# Substitutions in a helical minibinder against a DUF7253 protein

The site on this DUF7253 domain-containing protein, from an unclassified Caudoviricetes virus, posed a mixed chemical problem. Proline rings and other nonpolar groups lay among lysines and an arginine, so a binder had to cover greasy surface while accommodating positive charges that are costly to take out of water.

Target sequence: MSKFSGKLGFVTTVESEEGVYLEERKEVPAKGFLRRISNRYKNSDSVNTNLRLSNEVSVIATPWMNNHLMDLRYVVWKGSKWEVQSVSIDPPRVTINLGGLYAHV

Starting minibinder, 92 residues: SEDKRILRELLKNFIKDTADLLRSIKNDPKLSLEEKRELAHRMAATYTGAFLTLLLDIEKNDDDEEEKRIAKEFYEEHVRKVKEVLKEVDAQ

Folding the sequences together gives this model.
Amino acid sequence: MSKFSGKLGFVTTVESEEGVYLEERKEVPAKGFLRRISNRYKNSDSVNTNLRLSNEVSVIATPWMNNHLMDLRYVVWKGSKWEVQSVSIDPPRVTINLGGLYAHV
Amino acid sequence: SEDKRILRELLKNFIKDTADLLRSIKNDPKLSLEEKRELAHRMAATYTGAFLTLLLDIEKNDDDEEEKRIAKEFYEEHVRKVKEVLKEVDAQ
């Protein structure tokens, strides 16, 4: 278990003109703990199953964060954006499971 | 350090979020004065309790004594800020 410092990336849709919609991104600082979670190797998982290392972060949750979790899309960590796979509310923290790199144009 | 700076920013944002909520209640034209006071005091208690839970979590789980001290300082600031805003609500 190691300390985590990074940012949470929230993405919303904002109407800039009548009928014109843009994505708006907001990144907020986040602090907590990081736990590397290995996917289990099951016998039903053939030798061709990719090993997947998942990172789980448990971050301090502010009231603003708790009210905007549906817009949480990525976590900025170690210079990269990581896709949010799932979010669990775990007061006073939020637990976030990370996937692969957040791929967007 | 950077970790301490981020912690202070997060806790300051917690206080700001609470104050913003209480002031939005204060300024809501759809609420009577009695409704404003009742709702603001209930939300103040709720968010003060949430901050206290966070302080206790940090004290239990964080081995950094300075981070524990920072959390306690900001909890005390949260309590003071909440009292300040509730006085504004009650003065209407």

All structures and outcomes here were model predictions, and experiments might show different effects on binding.

In the starting model, binder helix 1 ran past target residues P29 to K31 and T62 to W64. Helix 2 met target I60, P63, P92 and R93, while the following loop and helix 3 placed acidic side chains near target K3 and K31. Each mutant was made from, and compared with, the parent sequence, meaning the best design up to that point. All substitutions were in the binder.

## The basic residues K3, K31 and R93

The first mutant combined D57T and E67I. In helix 2, D57 had rested against target P92 and formed a salt bridge with R93, while E67 in helix 3 had paired with target K3 and K31. By the score, the mutant was far inferior, and it could not be placed on the target with confidence. Removing two carboxylates opposite basic residues was a plausible cause, although their contributions could not be separated.

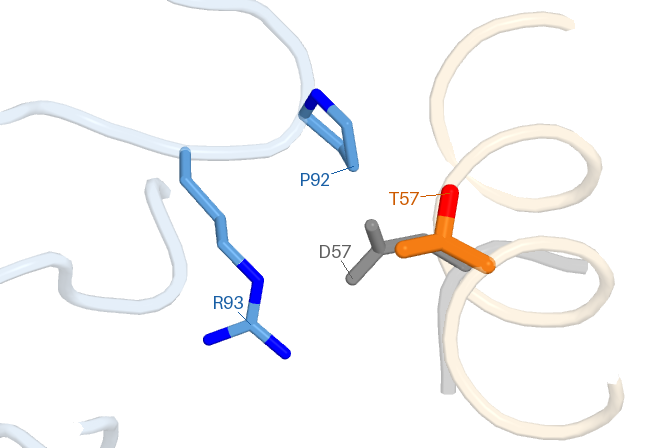
D57T beside target P92 and R93, with the mutant laid onto the earlier pose, the old side chain gray, the new one orange and target residues blue. In every panel, a dashed line is a polar contact in that particular model; a bond that most other predictions lack is treated as absent in the text.

L7Y replaced a helix 1 leucine that lay against target K31. The result was inferior to the parent sequence. Tyrosine still touched K31, and binder F14 and D17 gained contacts with target I60 and T62, respectively. However, the hydrogen bonds from binder D3 to target S5 and from D17 to the target W64 backbone disappeared, as did the contact of F14 with target P63. The larger ring may have shifted the whole helix.

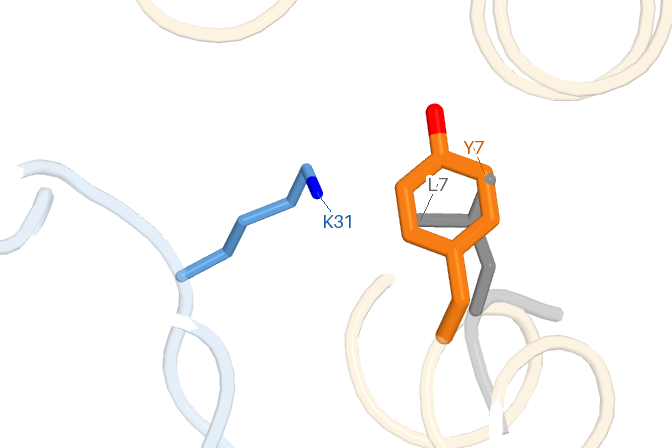
L7Y beside target K31, with the old binder laid onto the new pose.

## The two helices across the target's prolines and lysines

D17T and L54I were tested together. D17 in helix 1 had touched target P63 and W64 and hydrogen-bonded to the W64 backbone; L54 in helix 2 had covered target I60 and P92. This pair scored as inferior. Both new residues kept the same neighbours, but the backbone hydrogen bond was gone, and binder D57 left target P92. Gains elsewhere, including a salt bridge from binder D62 to target K3, apparently did not compensate. Threonine may have been a poorer partner for the backbone than aspartate.

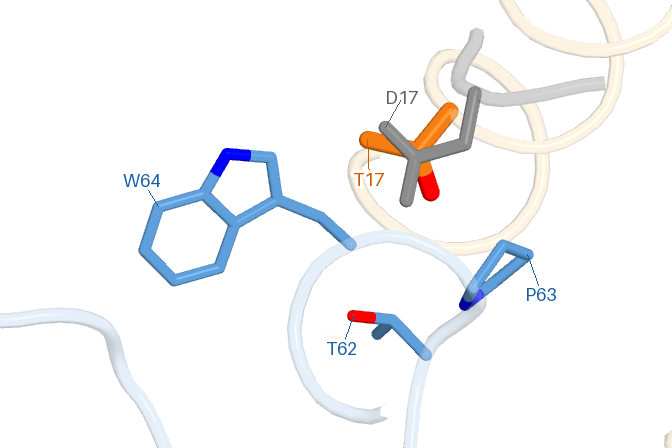
D17T with target T62, P63 and W64.

L7P put proline in place of the leucine resting on target K31. The score marked it as far inferior, and no reliable binding arrangement emerged. Proline lacks the amide hydrogen needed for helical hydrogen bonding, so it probably distorted helix 1. Taken with the tyrosine result, this suggested that position 7 suited a medium-sized residue that favors a helix.

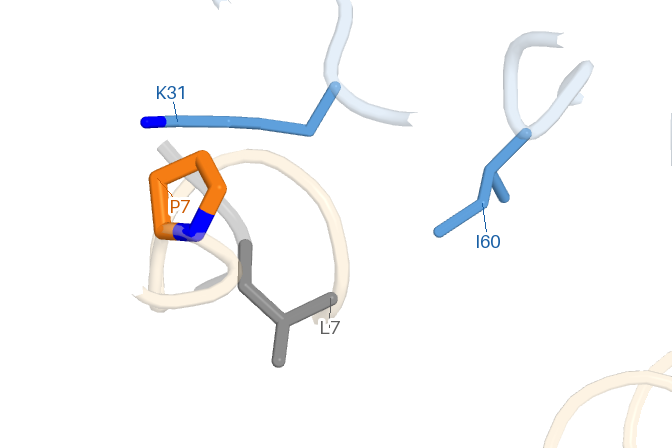
L7P with target K31 and I60.

Another mutant carried E9R, at a helix 1 residue touching target P29, and E67A, at the partner of target K3 and K31. It proved far inferior by the score, with its placement left uncertain. Both substitutions made the binder more positive opposite an already basic surface. The loss of E67 was shared with the first mutant, which hinted that its salt bridges mattered, but neither mutant isolated it.

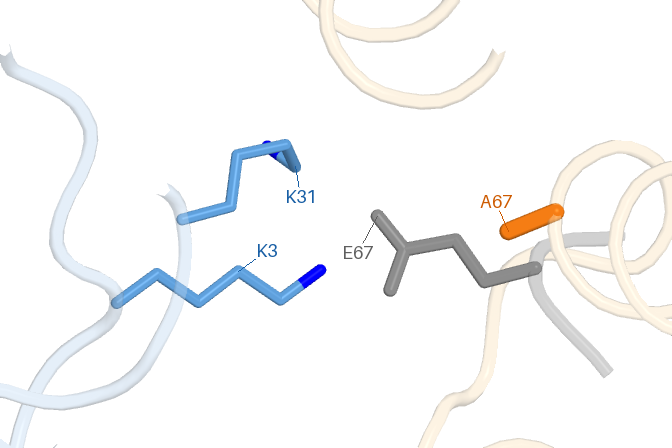
E67A with target K3 and K31.

## The T62 to W64 segment and the P92 edge

D17A changed only the aspartate that touched target P63 and W64 and bonded to the W64 backbone. This single substitution was far inferior to the parent sequence. Alanine retained the P63 contact but no longer reached W64. Backbone amides at the start of a helix, as in this part of the target, often lack partners, and aspartate likely supplied an acceptor that a methyl group could not.

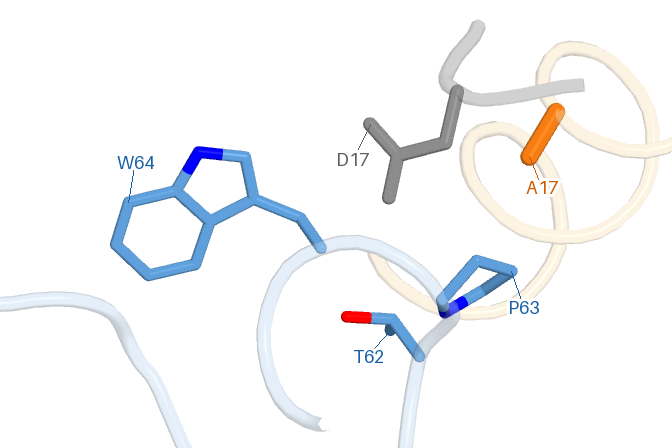
D17A with target T62, P63 and W64.

D17V altered the same aspartate, accompanied by T53V at a helix 2 residue lying against target P92. The outcome was again far inferior by the score, and the model gave no dependable complex. Valine resembles threonine in shape, but its side chain cannot hydrogen-bond. The result fitted a need for an acceptor at position 17, though a cost from T53V remained possible.

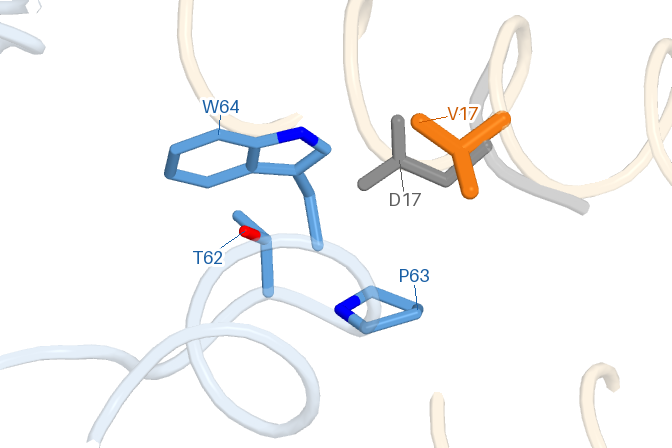
D17V with target T62, P63 and W64.

F14L was paired with T53D. The F14 ring in helix 1 had contacted target T62 and P63, and T53 had contacted target P92. This mutant was superior by the score and became the parent sequence, carrying both substitutions forward.

L14 kept only the T62 contact, while D53 touched target I60 and P92 and formed a salt bridge with R93. Binder D3 gained a salt bridge to target K3, and binder I6 reached target G6 and P29. Meanwhile, binder L54 and D57 left P92, and D17 lost its bond to the W64 backbone, so that particular bond was evidently dispensable here. Either a better-seated helix 1 or the added charge pairing could have explained the gain.

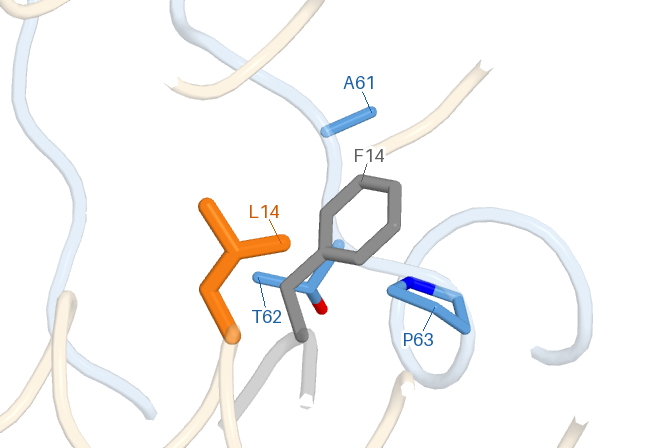
F14L with target A61, T62 and P63.

## Helix 2 and its neighbours on helix 1

In the new parent sequence, E9M and D57H replaced the glutamate beside target P29 and the aspartate paired with target R93. The score placed this mutant far below its parent, and no trustworthy pose was found. Histidine is mostly uncharged at neutral pH and would be a poor replacement in a salt bridge. As in earlier mutants, losing two acids probably worsened the match to the basic surface.

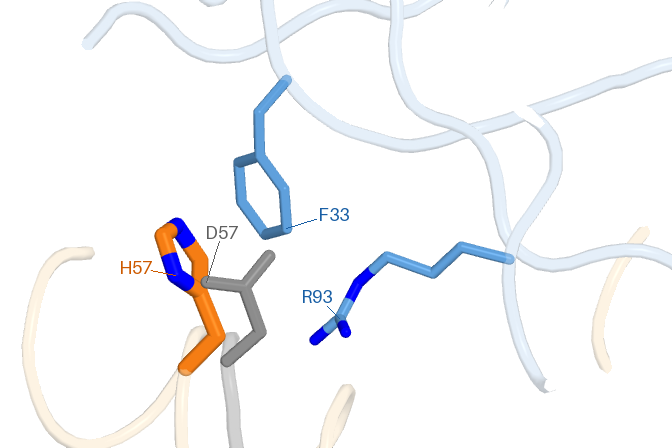
D57H with target F33 and R93.

E9S and L54I changed residues that touched target P29 and I60, respectively. Together they were inferior by the score. Both contacts survived, but helix 1 rearranged: binder L10 traded target P29 for I60 and T62, binder I6 traded target G6 for S5, and binder D3 lost its salt bridge to target K3. L54I had now appeared in two inferior mutants. Isoleucine branches close to the backbone and may have fitted this helix less well, but it was never tested alone.

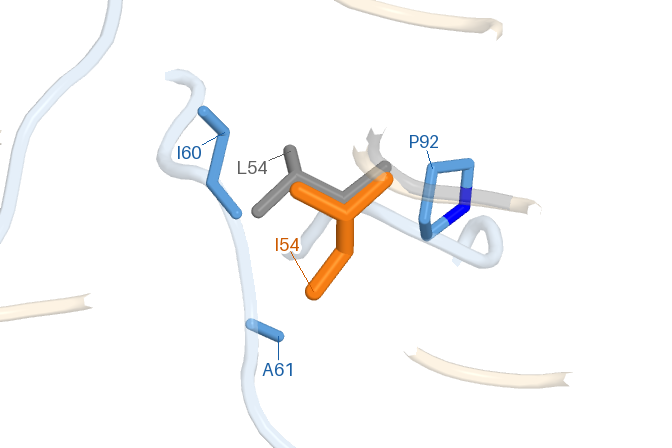
L54I with target I60, A61 and P92, with the old binder laid onto the new pose.

L21E came with Y47N. In the parent sequence, L21 of helix 1 lay on target P63, while Y47 of helix 2 covered target T62 and P63 and hydrogen-bonded to N66. The mutant was far inferior, and its position on the target was unresolved. A charged side chain and a short polar one likely stripped the nonpolar cover from P63, although either substitution might have dominated.

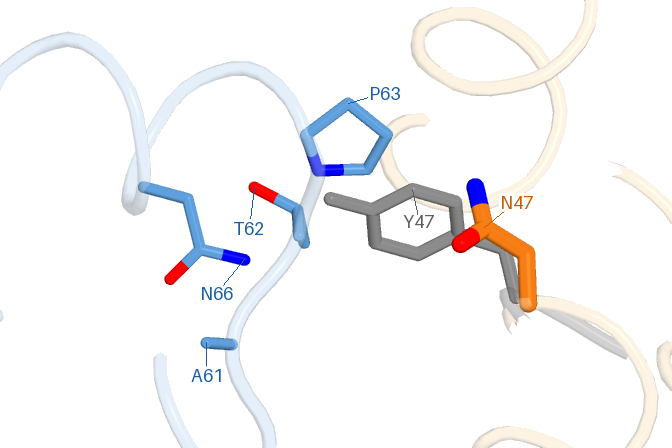
Y47N with target A61, T62, P63 and N66, with the mutant laid onto the earlier pose.

T48I and D53T both lay in helix 2. T48 had made no consistent contact with the target, whereas D53 had touched target I60 and P92 and paired with R93. By the score the combination was superior, and it became the parent sequence, with position 53 back at its original threonine.

T53 kept the I60 and P92 contacts without the salt bridge, and I48 still had no regular target partner. Binder L54 reached target K31, and binder D57 and N61 reached target F33. Isoleucine might have altered packing within the binder, but the contacts did not establish a cause. The reversal did suggest that an acid at position 53 was not essential.

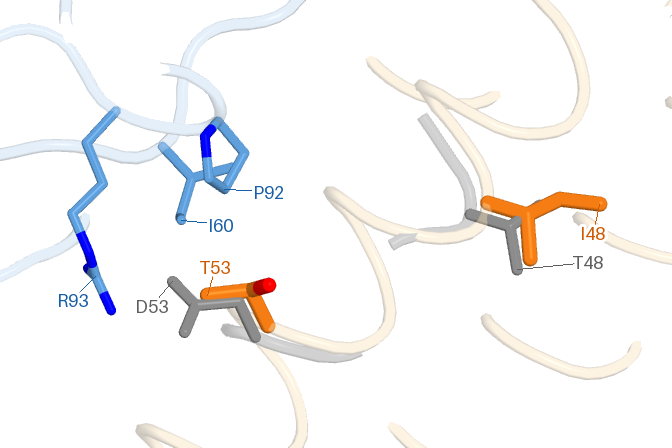
D53T and T48I with target I60, P92 and R93.

## The face of helix 1

T18M lengthened a residue that only grazed target P63. It turned out far inferior by the score and yielded no credible docked structure. The sparse original contact did not explain so large an effect; perhaps there was no room for methionine beside binder D17 and L21.

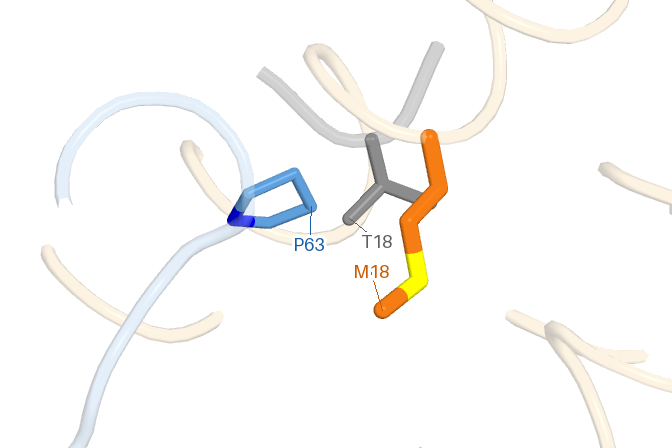
T18M with target P63.

L10Y replaced the leucine lying across target P29, A30 and K31. This mutant scored as superior and was carried forward as the parent sequence. Tyrosine preserved those contacts, extended to target M65 and hydrogen-bonded to the backbone of target I60. Elsewhere, binder D17, A50 and N61 gained contacts with target T62, P92 and M1, respectively, while binder Y47 left T62 and L54 left K31.

Because the substitution stood alone, the gain could be assigned to it. The ring probably kept the nonpolar cover that leucine had provided while carrying a hydroxyl far enough to meet a backbone polar group.

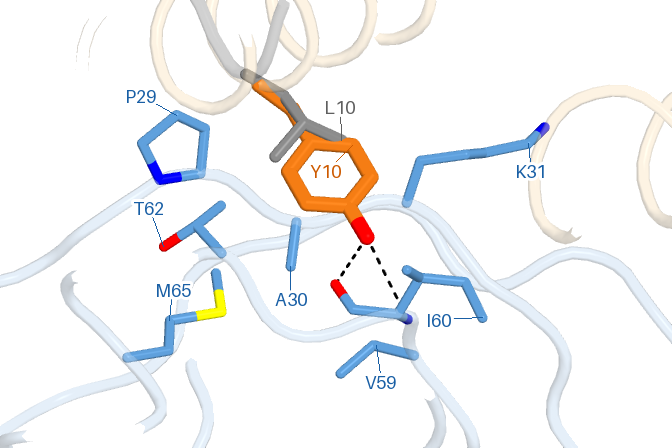
L10Y with target P29, A30, K31, V59, I60, T62 and M65.

E9I exchanged the glutamate against target P29 for a branched hydrocarbon. The score was essentially unchanged, and the parent sequence was retained. Isoleucine also touched P29, suggesting that this contact did not require a charge. That pointed toward the accompanying substitutions in the earlier E9R, E9M and E9S mutants, without clearing those different side chains.

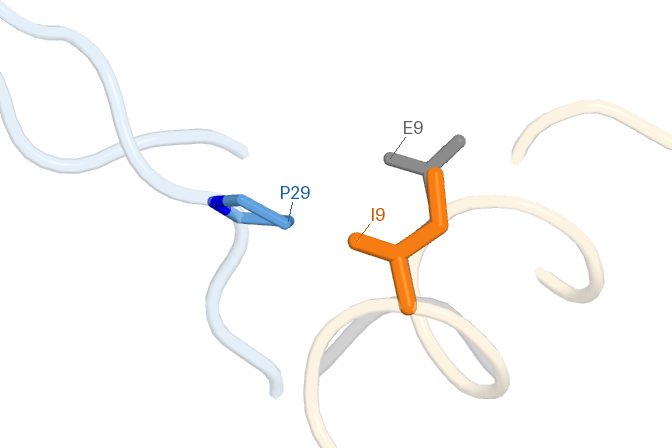
E9I with target P29.

I6N changed a residue in only glancing contact with target S5, G6, P29 and A30. The mutant was about level with the parent sequence and was not kept. Asparagine touched P29 and hydrogen-bonded to S5 and to the backbones of G6 and A30. These bonds may merely have replaced ones made with water, leaving little net benefit.

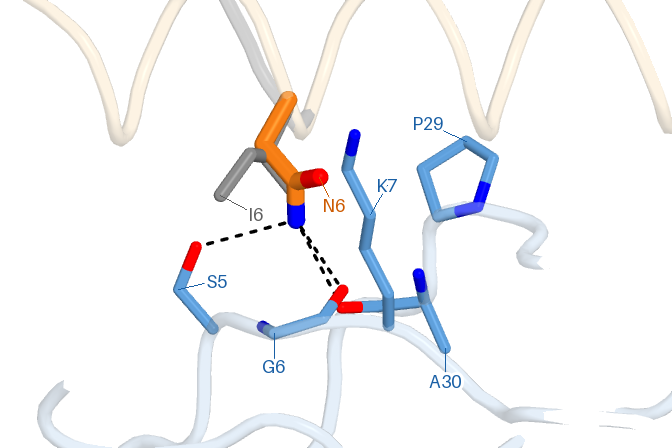
I6N with target S5, G6, K7, P29 and A30.

## The whole interface

The best design was the L10Y mutant, which differed from the start by L10Y, F14L and T48I. It was far superior to the starting design by the score, and its interface was predicted with confidence.

Final sequence: SEDKRILREYLKNLIKDTADLLRSIKNDPKLSLEEKRELAHRMAATYIGAFLTLLLDIEKNDDDEEEKRIAKEFYEEHVRKVKEVLKEVDAQ

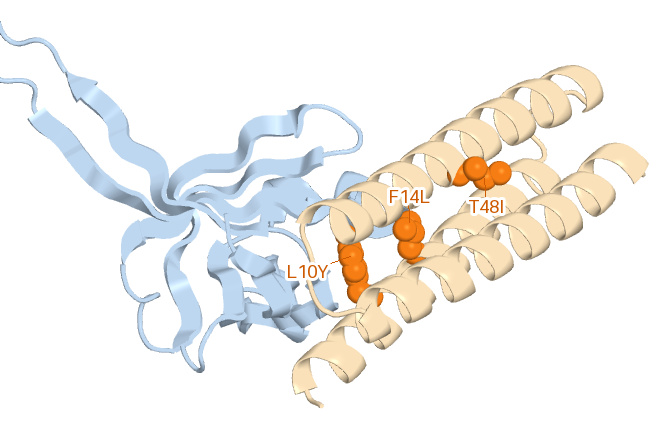
The whole final complex, with the target pale blue, the binder pale orange and side chains that differ from the start as orange spheres.

The predictions favored a largely nonpolar centre with well-placed hydrogen bonds. On helix 1, that meant tyrosine at position 10 to span target P29 to K31 and reach the I60 backbone, leucine at 7 against target K31, and aspartate at 17 beside target T62 to W64, finally bonded to T62. Binder L21 and Y47 covered target P63, while T53 and L54 covered target I60. Leucine at 14 and isoleucine at 48 were favored only as parts of paired substitutions.

Around that centre, the predictions favored acids, with binder D57 facing target R93 and binder D62 and E67 facing target K3 and K31. Positions 6 and 9 each tolerated a change of polarity without benefit. The models disfavored proline or tyrosine at 7, the tested replacements of D17, methionine at 18, and paired substitutions that removed D57 or E67, introduced isoleucine at 54, or made the cover over target P63 more polar.